# Editing an antibody against an Spx/MgsR family regulator

The target is an Spx/MgsR family RNA polymerase-binding regulatory protein from a Gammaproteobacteria bacterium. The site spans helices and loops, mixing charged side chains with exposed nonpolar ones.

Target sequence: MTKIYGIRSCDTCRKALAWLASHHIKYEFIDLRADGIDEGLVRRWQKVAGWETLLNKRSITWRKIPPFDREDLNADKACELILSFPTVMKRPVLDNGKQVILGFNGLSYDKLQLK

Starting antibody Fv: VH: DVQLQESGPSLVKPSQTLSLTCSVTGDSVTKNNWSWIRKFPGNRLEYMGFVTRSGSAFYNPSLKSRISITRDTSKNQYYLDLNSVTTEDTATYYCANYNLQYWGQGTLVTVSA VL: DIVLTQSPATLSVTPGNSVSLSCRASQSIIDDLHWYQQKSHESPRLLIKYTNMLESGIPSRFSGSGSGTDFTLSINSVETEDFGMYFCQQSFDLIGTFGGGTKLEIK

The predicted pose of the binder on its target:
């Protein structure tokens, strides 16, 4: 089952959901803020995509975190930031157990249809 | 389920430090962000601050010079220290998780000479 | 600070009727608005998170709506157990703020 983690009111998340629906891909949507994410999921996504790629340094949440708490980052500190403040993570995250895709564009999602 | 319990004195004298403990069961204090909230007479609620999973603390600017939130991971507890209290600090104090889903029962603290 | 203004301060209603409670933010908070109920001698209880997401265990007669600066908590067919204080709270800031509350009382 394809799982997509995000926020329904986010433009990029809406585009991703629309793409999945138009391509008849079944999915479960998981709200990052309500349903939570766990350390195992974040560690998996960091391993596949890299901890730096997973952070959204353009987010409003990122700007509100004091510099001391967001400097000298590594995989462990980034994981703790995401678990403390899920909205600092890039969204959506699509995970079907085999592939992990961050954000949305049609080219990246075309990979879901490879033979 | 997560349960939170406040403990500490019910009476504190002006100029002293108010110290409260929150005991957490059903979750590890290292696995969530944890908050202190207070309710004044007259039904006004104030978010005082919180401590993160990594032990960093974030405070309401109105309390910044007087407040400290710390934790003891071996006891699964976190703490509120509020320095230099006045009668205006009389309130019911609650501990809660960061998202304010689980709340303690609250403890009334009166600041009086 | 983001100021949340709740209105009315007091709302009297006959059980069985429906009501709406207002929360207005001094600046846009997108959808980071939450609703709490507090009855006498109890701790606050989360009802609605992120504008319209009903918390587990809360009766479906409660619903939330709005966006940006204007938010509404609706209670269809008020029951006697619903009387008490209602607070809105924003989490747009790391240290959020609360509204002044609306007292829902029997008419």
């Amino acid at each position: 089952m394809t799982k997509i983690y995000g926020i329904r009111s986010c433009d990029t998340c809406r585009k991703a959901l629309a793409w999945l629906a138009s391509h008849h891909i079944k999915y479960e949507f998981i709200d990052l803020r309500a349903d939570g994410i766990d350390e195992g999921l974040v560690r998996r996504w960091q391993k596949v995509a890299g901890w730096e790629t997973l952070l959204n340094k353009r987010s409003i949440t990122w700007r509100k975190i004091p510099p001391f708490d967001r400097e000298d980052l590594n995989a462990d500190k980034a994981c703790e930031l995401i678990l403390s403040f899920p909205t600092v993570m890039k969204r959506p995250v699509l995970d079907n157990g085999k592939q992990v895709i961050l954000g949305f564009n049609g080219l990246s999602y075309d990979k879901l249809q490879l033979k | 389920d997560v349960q939170l319990q406040e403990s500490g004195p019910s009476l504190v004298k002006p100029s002293q430090t108010l110290s409260l403990t929150c005991s957490v069961t059903g979750d590890s204090v290292t696995k969530n962000n944890w908050s202190w909230i207070r309710k004044f007479p007259g039904n006004r609620l104030e978010y005082m601050g919180f401590v993160t999973r990594s032990g960093s603390a974030f405070y309401n600017p109105s309390l910044k010079s007087r407040i400290s939130i710390t934790r003891d991971t071996s006891k699964n507890q976190y703490y509120l220290d509020l320095n230099s209290v006045t009668t205006e600090d009389t309130a019911t104090y609650y501990c809660a998780n960061y998202n304010l889903q689980y709340w303690g029962q609250g403890t009334l603290v009166t600041v009086s000479a | 600070d983001i100021v949340l203004t709740q209105s009315p301060a007091t709302l009297s209603v006959t059980p069985g009727n429906s009501v709406s409670l207002s929360c207005r933010a001094s600046q846009s908070i997108i959808d980071d608005l939450h609703w709490y109920q507090q009855k006498s001698h109890e701790s606050p209880r989360l009802l609605i998170k992120y504008t319209n997401m009903l918390e587990s265990g809360i009766p479906s007669r409660f619903s939330g709506s709005g966006s940006g600066t204007d938010f509404t908590l609706s209670i269809n067919s008020v029951e006697t157990e619903d009387f008490g204080m209602y607070f809105c709270q924003q989490s747009f800031d790391l240290i959020g703020t609360f509204g002044g509350g609306t007292k829902l009382e029997i008419k």

All structures and effects on binding here come from a computer model's assessment of the interface, not from measurement. H: and L: mark the antibody's heavy and light chains, each numbered sequentially, and residues without a prefix belong to the target. Each candidate is an edit of the current lead, initially the starting design.

1. What does tyrosine in place of H:Phe50 do? Prediction: The candidate ranks about the same, and the edit is not kept. Either ring at this CDR-H2 position rests against the target's Phe85, so the added hydroxyl seems to be tolerated without contributing anything.

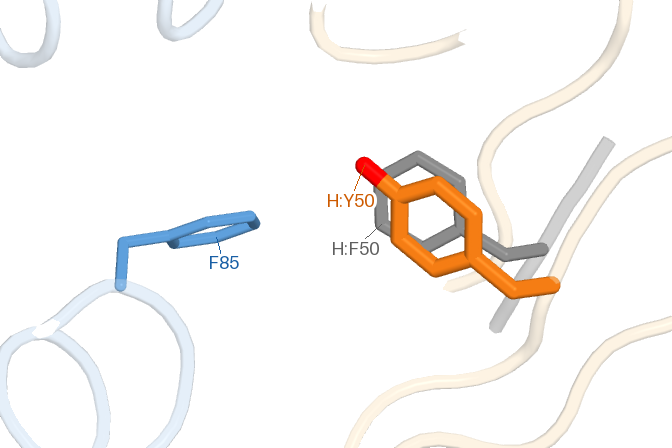
Tyrosine (orange) in place of H:Phe50 (gray), with the target's Phe85 (blue). The close-ups each come from a single predicted structure, whose polar contacts are dashed; the text goes by what most predictions agree on, which may be fewer bonds.

2. How does histidine fare in place of H:Lys31? Prediction: The ranking is essentially unchanged, and lysine stays. In CDR-H1, lysine forms a salt bridge with Glu39, whereas histidine finds no lasting partner. L:Lys49 and L:Met53 also lose touch with Ala34. These contacts apparently count for little.

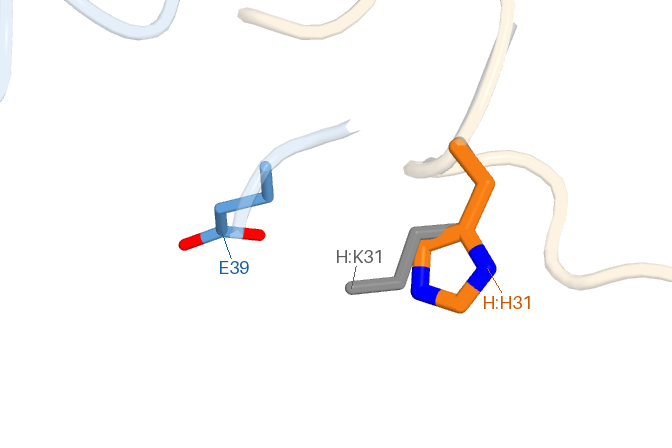
Histidine in place of H:Lys31, with the target's Glu39.

3. What about aspartate in place of L:Leu94? Prediction: This candidate is far less likely to bind, by the model, and is dropped. The CDR-L3 leucine lies against Lys64 and Phe85, but with aspartate the model cannot place the antibody reliably. Although an acid might pair with lysine, losing nonpolar cover beside Phe85 probably costs more.

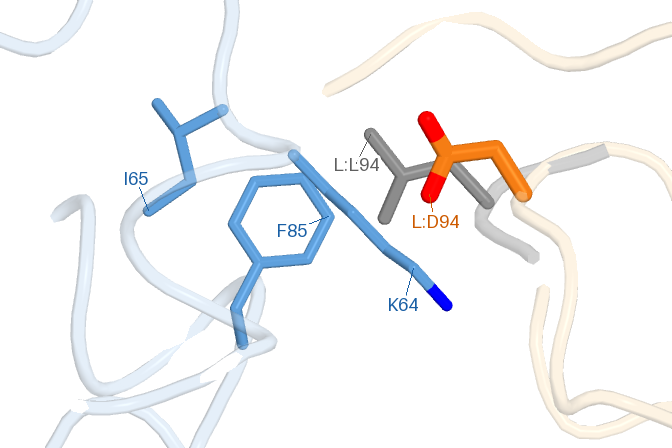
Aspartate in place of L:Leu94, with the target's Lys64, Ile65 and Phe85.

4. What happens with isoleucine in place of H:Asn33? Prediction: It ranks far lower, so asparagine remains. This CDR-H1 residue sits against Ser84 and hydrogen bonds to both its side chain and its backbone. Isoleucine's side chain can make neither bond, which may be why no dependable binding arrangement emerges.

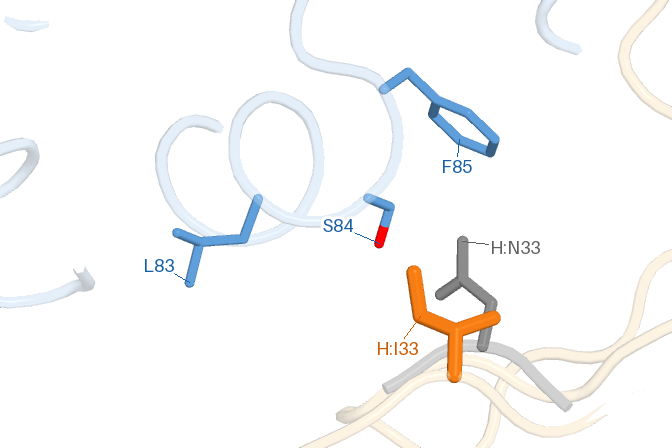
Isoleucine in place of H:Asn33, with the target's Leu83, Ser84 and Phe85.

5. How does phenylalanine in place of H:Tyr98 compare? Prediction: It ranks about level with the current lead and is not adopted. The CDR-H3 tyrosine only grazes Phe85, and phenylalanine merely brushes Ser84 and Phe85. The hydroxyl appears to matter little at so light a contact.

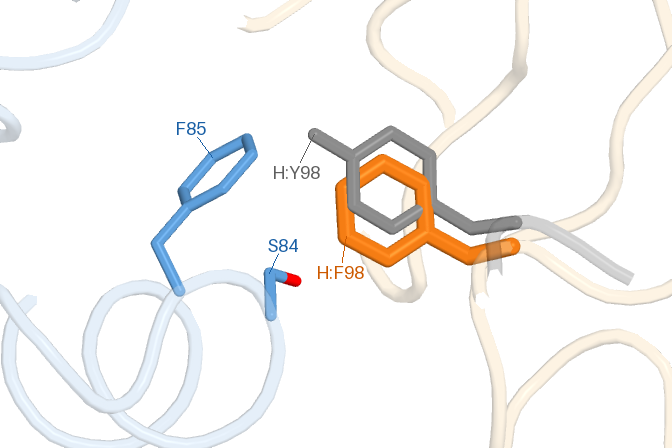
Phenylalanine in place of H:Tyr98, with the target's Ser84 and Phe85.

6. What does glutamate in place of H:Phe58 do? Prediction: By the model, binding becomes much less likely, and the edit is discarded. The CDR-H2 ring leans on Pro66 and Phe85, while glutamate leaves the complex uncertain. A charge is probably costly beside these nonpolar residues, which cannot replace the water it would shed.

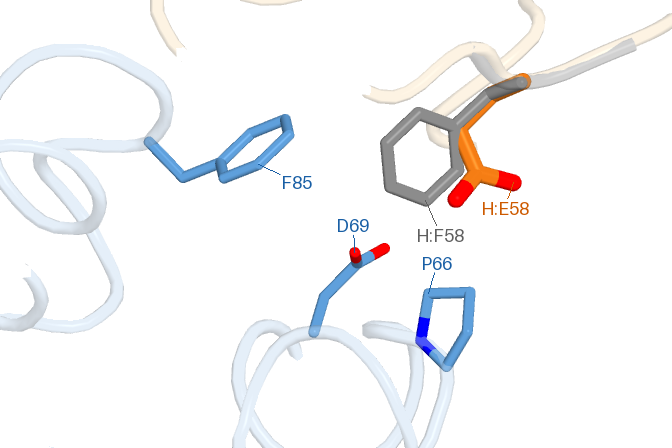
Glutamate in place of H:Phe58, with the target's Pro66, Asp69 and Phe85.

7. What comes of glutamate in place of L:Tyr50? Prediction: The candidate ranks lower and is set aside. The CDR-L2 tyrosine lies along Arg33, and glutamate keeps that contact while adding a salt bridge. Arg33 already pairs with L:Asp31 and L:Asp32, so another acid may offer less than a broad ring does.

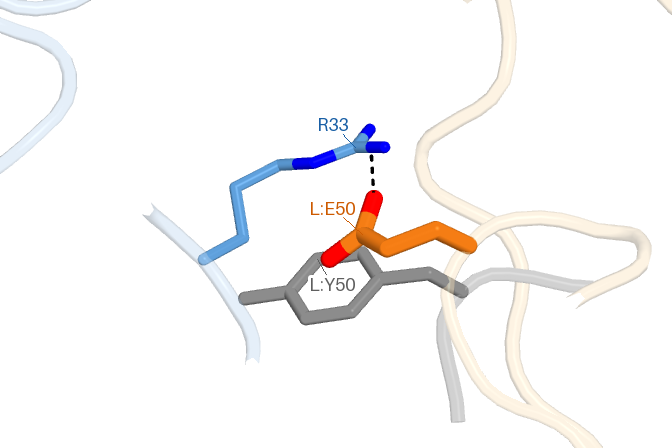
Glutamate in place of L:Tyr50, with the target's Arg33.

8. And aspartate in place of L:Tyr50? Prediction: This also ranks lower than the current lead, so tyrosine stays. Aspartate keeps contact with Arg33 and forms a salt bridge to it, but sits near the like charge of the target's Asp31. L:Met53 also loses its contacts with the target's Asp31 and Ala34. Repulsion may contribute, though loss of the ring would explain both acids.

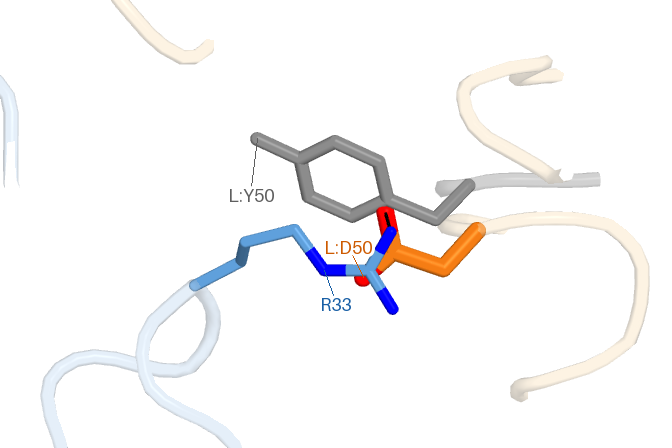
Aspartate in place of L:Tyr50, with the target's Arg33.

9. How does isoleucine fare in place of H:Phe50? Prediction: It ranks much lower and is not kept. Phenylalanine meets Phe85, whereas isoleucine gives no trustworthy model of the complex. Since tyrosine is tolerated here, the position seems to need a flat aromatic ring, with nonpolar character alone falling short.

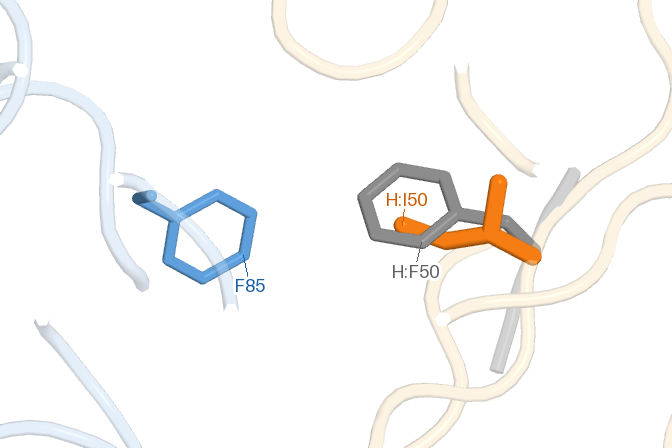
Isoleucine in place of H:Phe50, with the target's Phe85.

10. What about serine in place of H:Arg53? Prediction: The model finds this candidate far less likely to bind, and arginine is retained. From CDR-H2, arginine forms a salt bridge with Glu80 and rests on Leu83. With serine, the antibody's placement is unresolved, plausibly because a short, neutral side chain supplies neither the reach nor the charge.

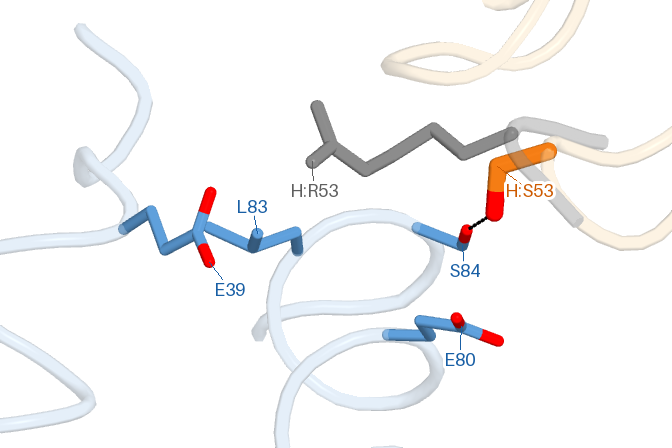
Serine in place of H:Arg53, with the target's Glu39, Glu80, Leu83 and Ser84.

11. What happens with leucine in place of H:Phe58? Prediction: The candidate ranks higher and becomes the current lead. Phenylalanine touches Pro66 and Phe85, yet leucine makes no consistent contact in this candidate, and L:Met53 loses Ala34. The contacts do not explain the gain. Taken with the glutamate result, it suggests that a nonpolar side chain suits this position and need not be aromatic.

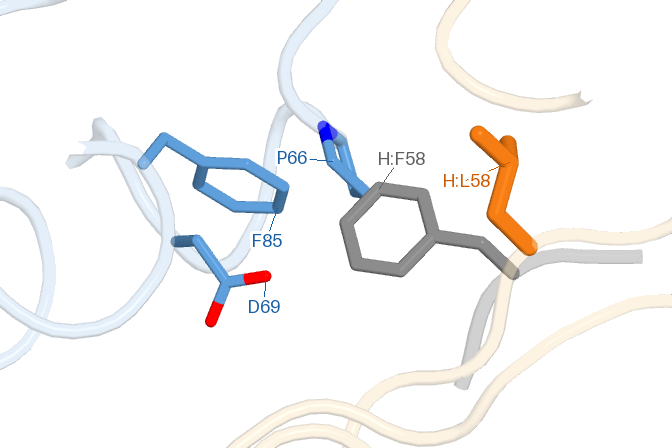
Leucine in place of H:Phe58, with the target's Pro66, Asp69 and Phe85.

12. What does methionine in place of L:Glu55 do? Prediction: It ranks lower than the current lead, so glutamate stays. Neither residue at this CDR-L2 position holds a contact with the target, which leaves the drop unexplained.

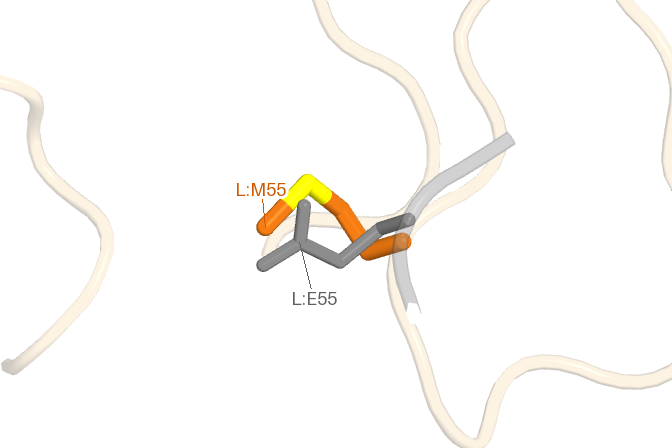
Methionine in place of L:Glu55, with no target residue close enough to draw.

13. How does tyrosine in place of H:Lys31 compare? Prediction: Binding is less likely, by the model, and the edit is dropped. In the current lead, lysine no longer has a steady bridge to Glu39, and tyrosine gains no partner either. Direct contacts therefore give no clear reason for the decline.

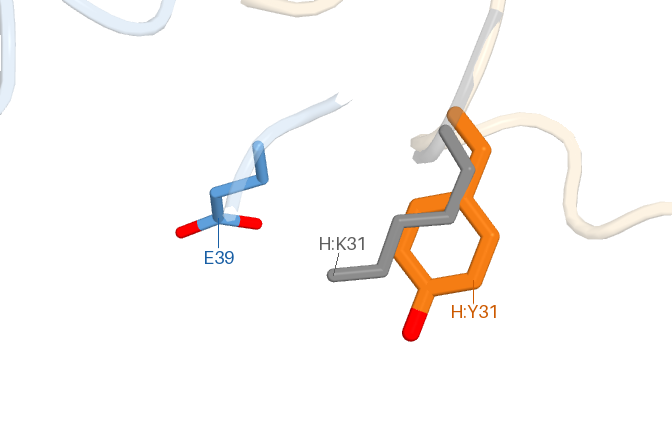
Tyrosine in place of H:Lys31, with the target's Glu39.

14. What comes of serine in place of L:Asn52? Prediction: The ranking hardly moves, and the current lead stands. Neither small polar residue engages the target from this spot in CDR-L2, which fits a neutral result.

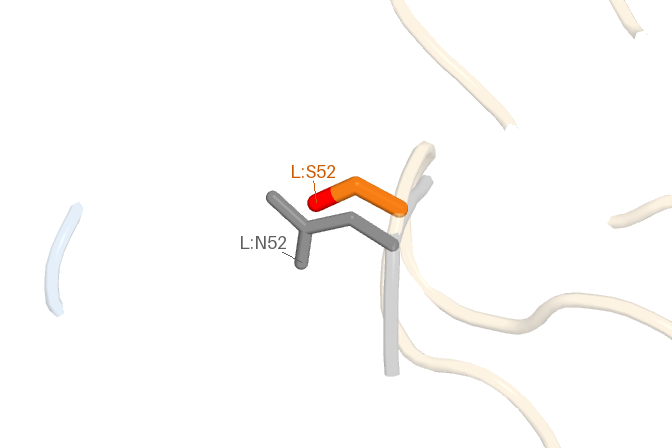
Serine in place of L:Asn52, with no target residue close enough to draw.

15. How does isoleucine fare in place of H:Thr52? Prediction: This candidate is more likely to bind, by the model, and takes over as the current lead. Both CDR-H2 residues press against Phe85, and with isoleucine the neighbouring H:Arg53 gains a backbone hydrogen bond to Ser84. Isoleucine keeps threonine's branched shape but trades the hydroxyl for hydrocarbon, which may suit Phe85 better and help seat the loop.

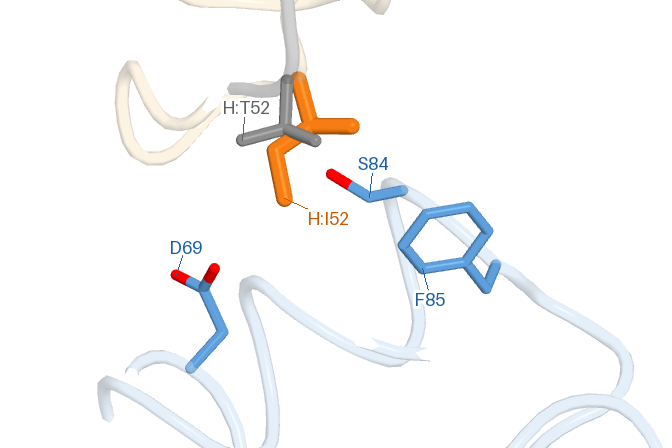
Isoleucine in place of H:Thr52, with the target's Asp69, Ser84 and Phe85.

The best design overall carries leucine in place of H:Phe58 and isoleucine in place of H:Thr52. It ranks far higher than the start, and its interface is predicted with confidence. In that complex H:Leu58 does touch Pro66, H:Ser54 joins H:Ser56 in hydrogen bonding to Asp69, and L:Asp93 forms a salt bridge with Lys64.

Final design: VH: DVQLQESGPSLVKPSQTLSLTCSVTGDSVTKNNWSWIRKFPGNRLEYMGFVIRSGSALYNPSLKSRISITRDTSKNQYYLDLNSVTTEDTATYYCANYNLQYWGQGTLVTVSA VL: DIVLTQSPATLSVTPGNSVSLSCRASQSIIDDLHWYQQKSHESPRLLIKYTNMLESGIPSRFSGSGSGTDFTLSINSVETEDFGMYFCQQSFDLIGTFGGGTKLEIK

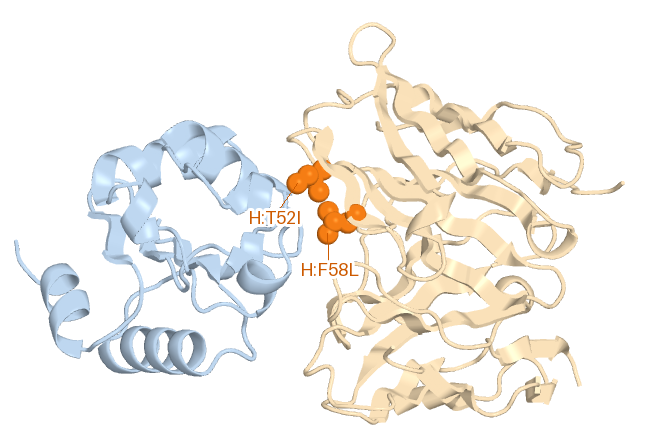
The whole final complex, with the target pale blue, the antibody pale orange and the side chains that differ from the start as orange spheres.

For this target, the predictions favor a nonpolar surround for Phe85 and Pro66: an aromatic ring at H:50, isoleucine at H:52, and leucines at H:58 and L:94. Beside that patch they favor specific polar partners, with H:Asn33 hydrogen bonding to Ser84 and H:Arg53 pairing with Glu80. At Arg33 they prefer the ring of L:Tyr50, alongside salt bridges from L:Asp31 and L:Asp32 that no edit tests.

The edits to avoid, by the model, are acids at H:58, L:94 or L:50, isoleucine at H:33 or H:50, and serine at H:53. Methionine at L:55 and tyrosine at H:31 are also disfavored, for reasons the contacts do not show.